# Mutating a minibinder against an AMP-binding enzyme C-terminal domain

The starting design is a 68-residue minibinder that lays its second and third helices against the target, an AMP-binding enzyme C-terminal domain-containing protein from a marine sediment metagenome. All structures and binding outcomes described here are computed, not measured.

Target sequence: MDEDGYITIVDRTKDMIIVSGYKVFSVEVDDKLNKHPAIELCSTVGLPDPDRPGSEIVKLYVLLKKGFEASEETKTDILKFAQENLAKYKVPKIIEILEELPLTSIGKVDKKLLRNK

Starting binder: SRKAEFRRLSYAELRRLGDSYNRLEDRLGQEVRRLKRNGEDPSAVDRRLFAAEYDLEDVIDVMAEMRQ

Structure prediction before any mutation:
Amino acid sequence: MDEDGYITIVDRTKDMIIVSGYKVFSVEVDDKLNKHPAIELCSTVGLPDPDRPGSEIVKLYVLLKKGFEASEETKTDILKFAQENLAKYKVPKIIEILEELPLTSIGKVDKKLLRNK
Amino acid sequence: SRKAEFRRLSYAELRRLGDSYNRLEDRLGQEVRRLKRNGEDPSAVDRRLFAAEYDLEDVIDVMAEMRQ
């Protein structure tokens, strides 16, 4: 993932999720969760919370490393890892494993497309 | 856990406290990334960030209790 913190500061408003009125920066979640041994690449987005207007739900999209199965067992293991490494309000409520992640024309994960899935 | 302490505060006081923790998390997170970029040890700042994150978690839980 992005090892240069300078790059990750470029556009914080596009990488921000509002959970219960508080800011969660997706780059921080992504950086911590990319340490999970099954994750090749992951991307965190905020989705509108239907129960709380103005608030968002944290969703994680995951591309798995070769040799790992896209199963509920794998999702549960990733969720457990997230719970052990993140404050509760930052933990993804939804985890979706994809066979590929959408990329921009310059090869970065396209969070706009992920938000609209 | 600081929930017992937070339960003695009003909802408005908790909201302001939560805002303060959230701003602190933002500043400390930026500092952790700066230290890593410069090859410096972020451990002390990261521990402060961790503490702020968990304090905010407790604030959020207590505010949710008050909404019942």

Helix 2 of the binder runs past the target's Ser20 to Phe25 and reaches its Arg12 and Glu28. Helix 3 follows the target's Leu86 to Lys90, with the binder's Leu56 and Ile60 resting on the target's Tyr22 and Tyr89. Each step mutates the incumbent, the best binder so far, and is judged against it.

## E25I and E57S

The binder's Glu25 hydrogen-bonds to the target's Tyr89 and pairs with Lys90, while Glu57 lies against the target's Lys88 and bonds to its backbone. In silico, these mutations should raise affinity, and the variant becomes the incumbent.

Ile25 only grazes Tyr89, but Ser57 keeps the backbone bond, and the binder's Asp61 now packs against Lys88. A shorter residue 57 may let helix 3 settle closer, although either mutation could be responsible.

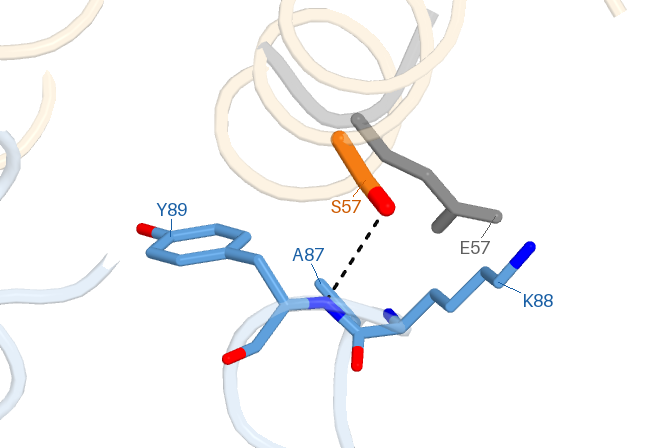
E57S beside the target's Ala87, Lys88 and Tyr89, with the old side chain gray, the new one orange and target residues blue. These views use one predicted model apiece and draw its polar contacts as dashes; the description keeps to bonds found in a majority of the models.

## Q30D, Y54D and L56F

Gln30 brushes the target's Glu3, Tyr54 rests on its Leu86 and Ala87, and Leu56 sits against both its tyrosines. Upon mutation, the complex is predicted to form far less readily. No reliable pose emerges; added charge near an acidic target segment and crowding at position 56 are both plausible causes.

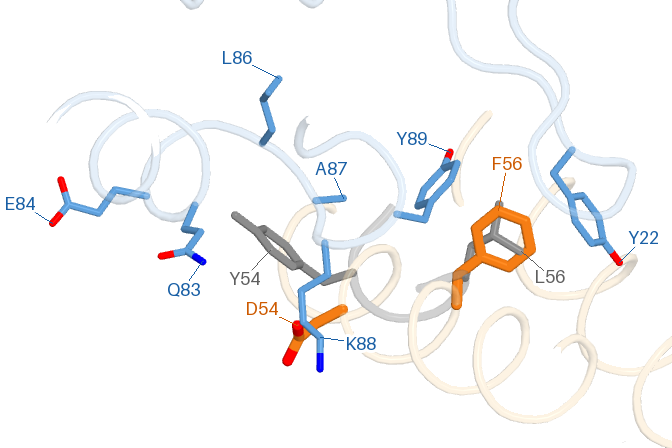
Y54D and L56F near the target's Tyr22, Leu86, Ala87 and Tyr89.

## R15K and S57E

Arg15 skims the target's Tyr22, and Ser57 bonds to its Lys88 backbone. The computed outcome is a large loss, with no dependable pose. The longer glutamate is a suspect, but the starting design accommodates it, so its effect may depend on the surrounding residues.

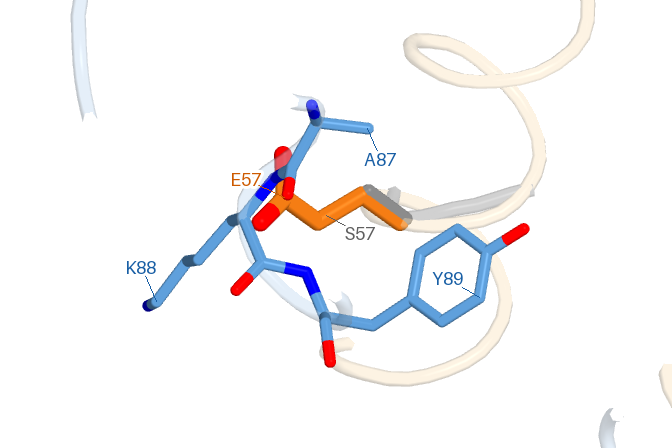
S57E, overlaid on the earlier pose, beside the target's Ala87, Lys88 and Tyr89.

## R15E and L56F

Arg15 lies at the edge of the target's Tyr22, while Leu56 packs against Tyr22 and Tyr89. With these mutations, predicted affinity falls steeply and the binder's placement becomes uncertain. Phenylalanine may be too bulky here, though the charge reversal could also contribute.

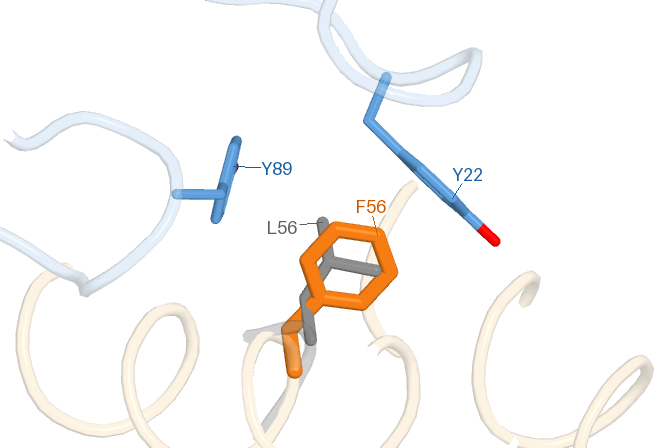
L56F with the target's Tyr22 and Tyr89.

## D46E, Y54E and S57E

Asp46 has no stable contact, whereas Tyr54 and Ser57 bond to the target's backbone at Leu86 and Lys88. Modelled binding drops sharply, leaving no trustworthy pose. Glu57 again accompanies a loss, but again not alone.

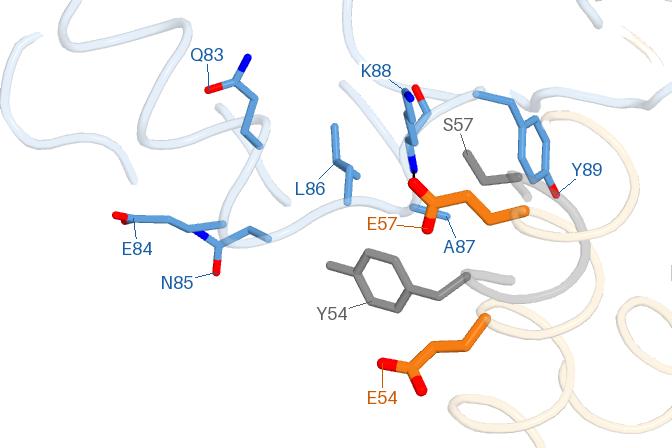
S57E and Y54E along the target's Gln83 to Tyr89.

## Y54H and L56F

Tyr54 covers the target's Leu86 and Ala87, and Leu56 meets its two tyrosines. In silico, this pair should lower affinity greatly, and no clear pose is found. Phe56 has now fared badly with different partners, which suggests, without proving, that the site cannot fit a ring.

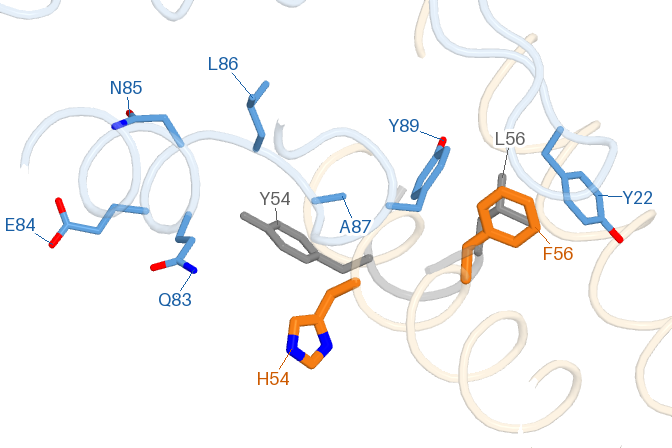
L56F and Y54H near the target's Tyr22, Leu86, Ala87 and Tyr89.

## S57G and R67F

Ser57 bonds to the target's Lys88 backbone, and Arg67 sits near the like-charged Arg52 of the target. The complex is predicted to form about as readily, so the incumbent stays.

Gly57 and Phe67 touch the target only lightly, while the binder's Arg15 and Asp19 gain hydrogen bonds to its Tyr22. Gains may offset losses, but a very small residue 57 appears tolerable.

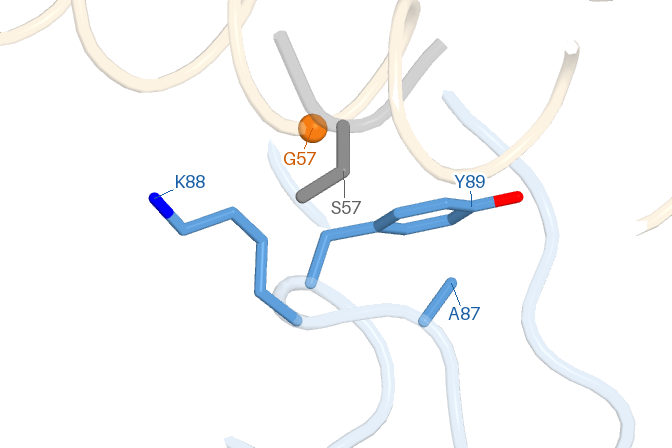
S57G beside the target's Ala87, Lys88 and Tyr89.

## R15L, D26V and D61N

Arg15 grazes the target's Tyr22, Asp26 has no steady partner, and Asp61 forms a salt bridge with the target's Lys88. The predicted outcome is a large loss, without a credible pose. Neutral asparagine cannot supply that bridge, which is a likely but unisolated cause.

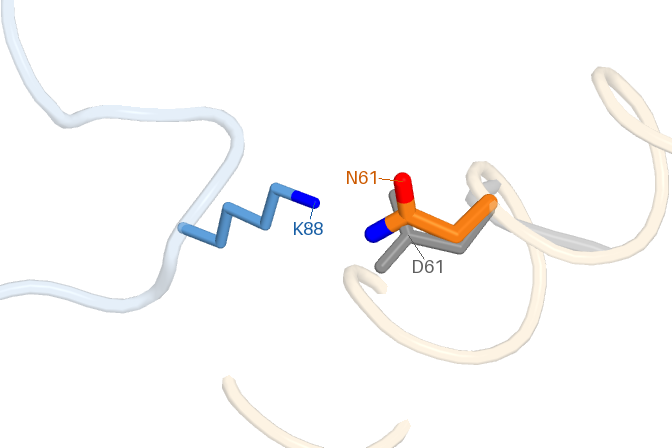
D61N, overlaid on the earlier pose, with the target's Lys88.

## N22Q and M63F

The binder's Asn22 and Met63 both pack against the target's Tyr22. With these mutations, predicted affinity rises markedly, and the variant becomes the incumbent.

Gln22 packs on the target's Tyr22 and Lys23 and bonds to the Lys23 backbone, restoring a bond lost in the first step. Its extra methylene probably supplies the reach. Phe63 makes only slight contact, though the binder's Ile60 now also meets the target's Ser20.

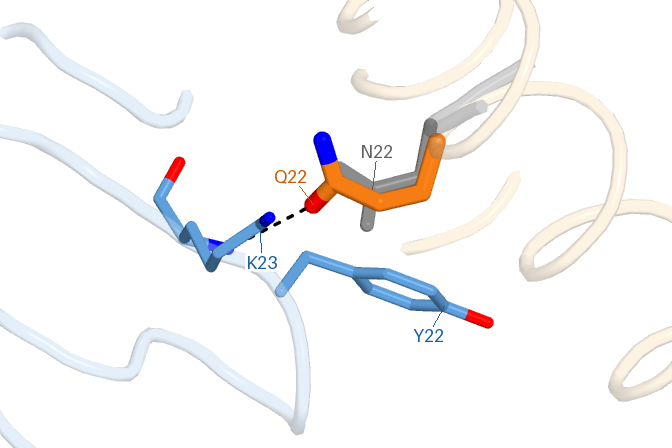
N22Q with the target's Tyr22 and Lys23.

## R15K, Y54E and F63M

In this incumbent, Arg15 bonds to the target's Ser20 and Tyr22 but lies near its Arg52. Tyr54 rests on the target's Ala87, and Phe63 brushes its Tyr22. Modelled binding rises, and all three mutations are carried forward.

Glu54 keeps the Ala87 contact, while Lys15 and Met63 only skim Tyr22. Less repulsion from Arg52, or an added acid near the target's lysines, may help. Phe63 proves dispensable, favoring Gln22 as the source of the previous gain. Lys15 and Glu54 each fared badly alongside Glu57, which deepens suspicion of that residue.

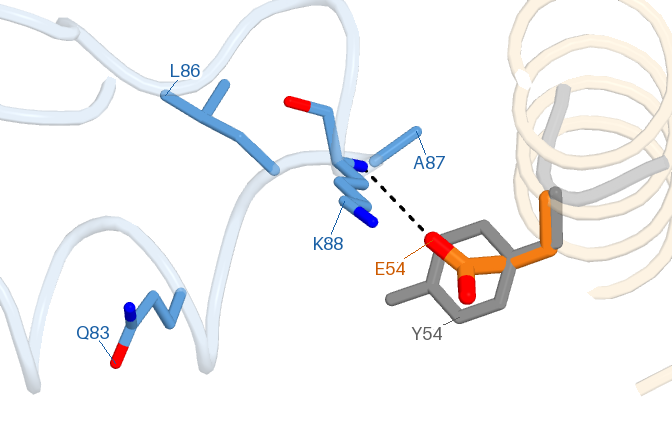
Y54E near the target's Gln83, Leu86, Ala87 and Lys88.

## Q22W, R33Y and R67W

Gln22 bonds to the target's Lys23 backbone, Arg33 packs on its Tyr6, and Arg67 is near its Arg52. In silico, these mutations should lower affinity substantially.

Trp22 still packs but loses the backbone bond, Tyr33 has no stable contact, and Trp67 meets the target's Pro53. The salt bridge from the binder's Asp26 to Lys23 also disappears. Aromatic bulk seems a poor substitute for these polar contacts.

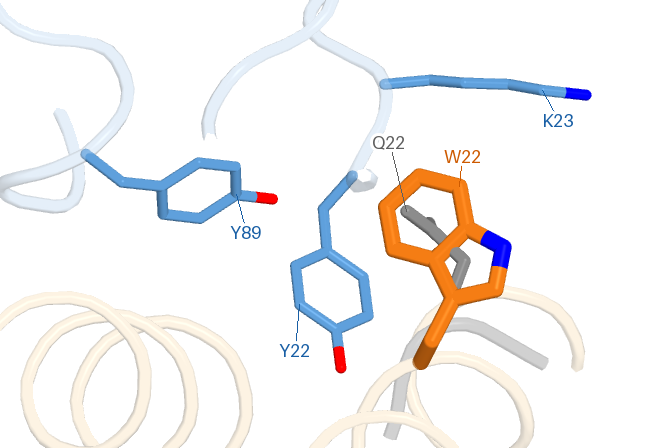
Q22W with the target's Tyr22, Lys23 and Tyr89.

## G18V, E53Q and L56K

Gly18 lies just against the target's Tyr22, Glu53 pairs with its Lys90, and Leu56 packs on its tyrosines. The complex is predicted to form far less readily, with no settled pose. Crowding at 18, a lost salt bridge at 53 or a buried charge at 56 could each explain this.

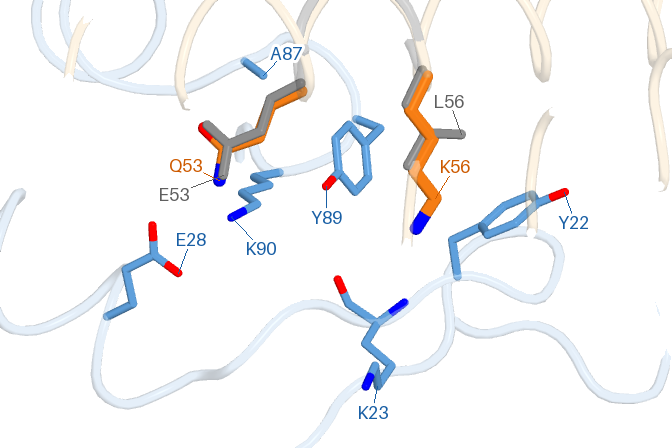
E53Q and L56K, overlaid on the earlier pose, near the target's Tyr22, Tyr89 and Lys90.

## D26N, E54R and L56V

Asp26 pairs with the target's Lys23, Glu54 rests on its Ala87, and Leu56 contacts its Tyr22 and Tyr89. The computed outcome is a large loss.

Val56 still reaches both tyrosines, but Asn26 loses the salt bridge and Arg54 scarcely meets Ala87. The binder's Asp19 and Gln22 also let go of Tyr22. Making the binder more positive probably suits this lysine-rich surface poorly.

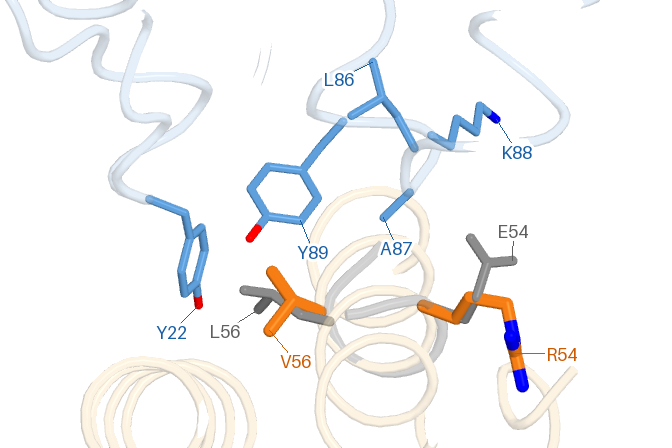
L56V and E54R near the target's Tyr22, Ala87, Lys88 and Tyr89.

## R33V and S57I

Arg33 packs on the target's Tyr6, and Ser57 now bonds to the backbone of both Lys88 and Tyr89. With these mutations, predicted affinity falls steeply and no firm pose remains. Isoleucine lacks serine's hydroxyl and may crowd that backbone, while valine may fall short of Tyr6.

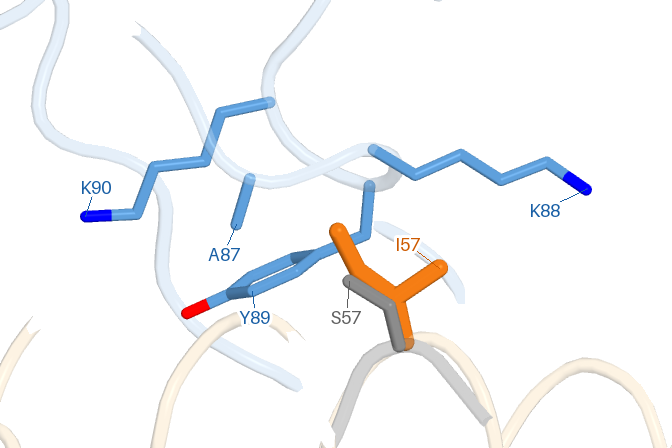
S57I, overlaid on the earlier pose, along the target's Ala87 to Lys90.

## F50Y and S57W

Phe50 rests on the target's Leu86, and Ser57 holds the nearby backbone. Modelled binding drops sharply, with no reliable pose. Tryptophan's bulk seems a likelier cause than the hydroxyl added at position 50.

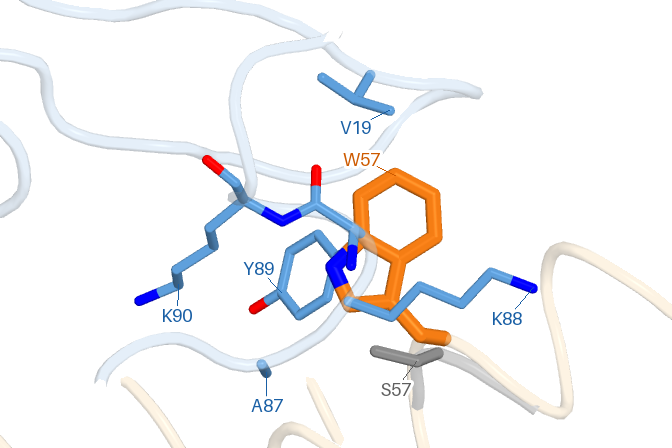
S57W, overlaid on the earlier pose, near the target's Val19, Lys88 and Tyr89.

## S57K and A64V

Ser57 bonds to the target's Lys88 and Tyr89 backbone, whereas Ala64 has no steady contact. In silico, the pair should lower affinity greatly, and the pose is unresolved. Lysine would bring both length and positive charge close to Lys88, a probable mismatch.

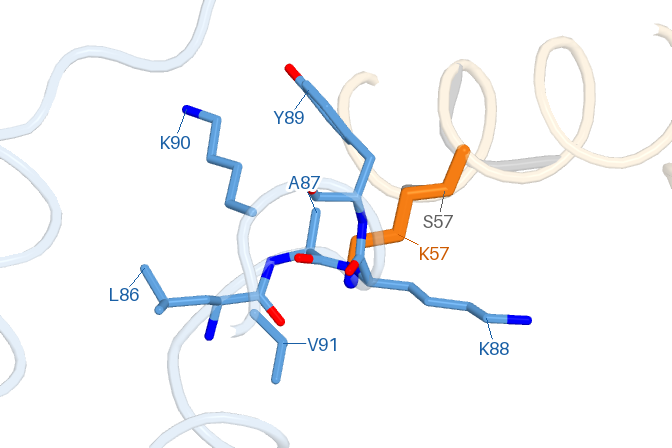
S57K, overlaid on the earlier pose, along the target's Leu86 to Val91.

## What the target asks of a binder

The best design is the incumbent established by R15K, Y54E and F63M. It differs from the start by R15K, N22Q, E25I, Y54E and E57S, and is predicted to bind far better, with a confidently modelled interface.

Final binder: SRKAEFRRLSYAELKRLGDSYQRLIDRLGQEVRRLKRNGEDPSAVDRRLFAAEEDLSDVIDVMAEMRQ

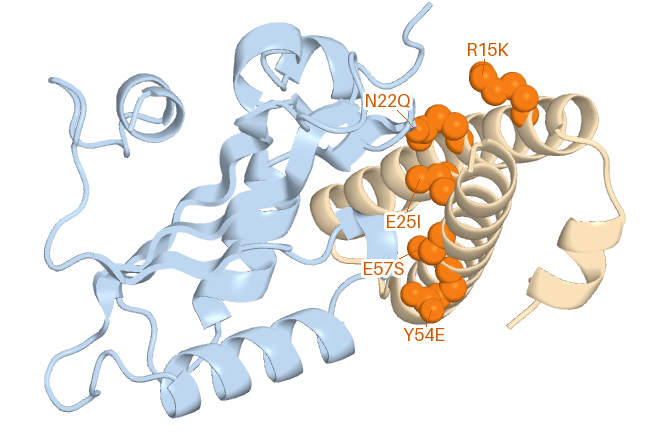
The final complex, with the target pale blue, the binder pale orange and side chains that differ from the start as orange spheres.

The predictions favor aliphatic side chains, Leu56 and Ile60, against the target's Tyr22 and Tyr89, with Phe50 on its Leu86 and Arg33 on its Tyr6. They favor polar residues sized to reach the target's backbone: glutamine at binder position 22 for Lys23, and serine at 57 for Lys88 and Tyr89. Around these, the binder's Asp26, Glu53 and Asp61 pair with the target's Lys23, Lys90 and Lys88, while Asp19 bonds to Tyr22 and Glu54 rests on Ala87.

They disfavor enlarging residue 57, replacing Leu56, placing tryptophan at 22 and neutralizing the acids that meet the lysines. Because every step combines mutations, these preferences remain inferences from the overall pattern.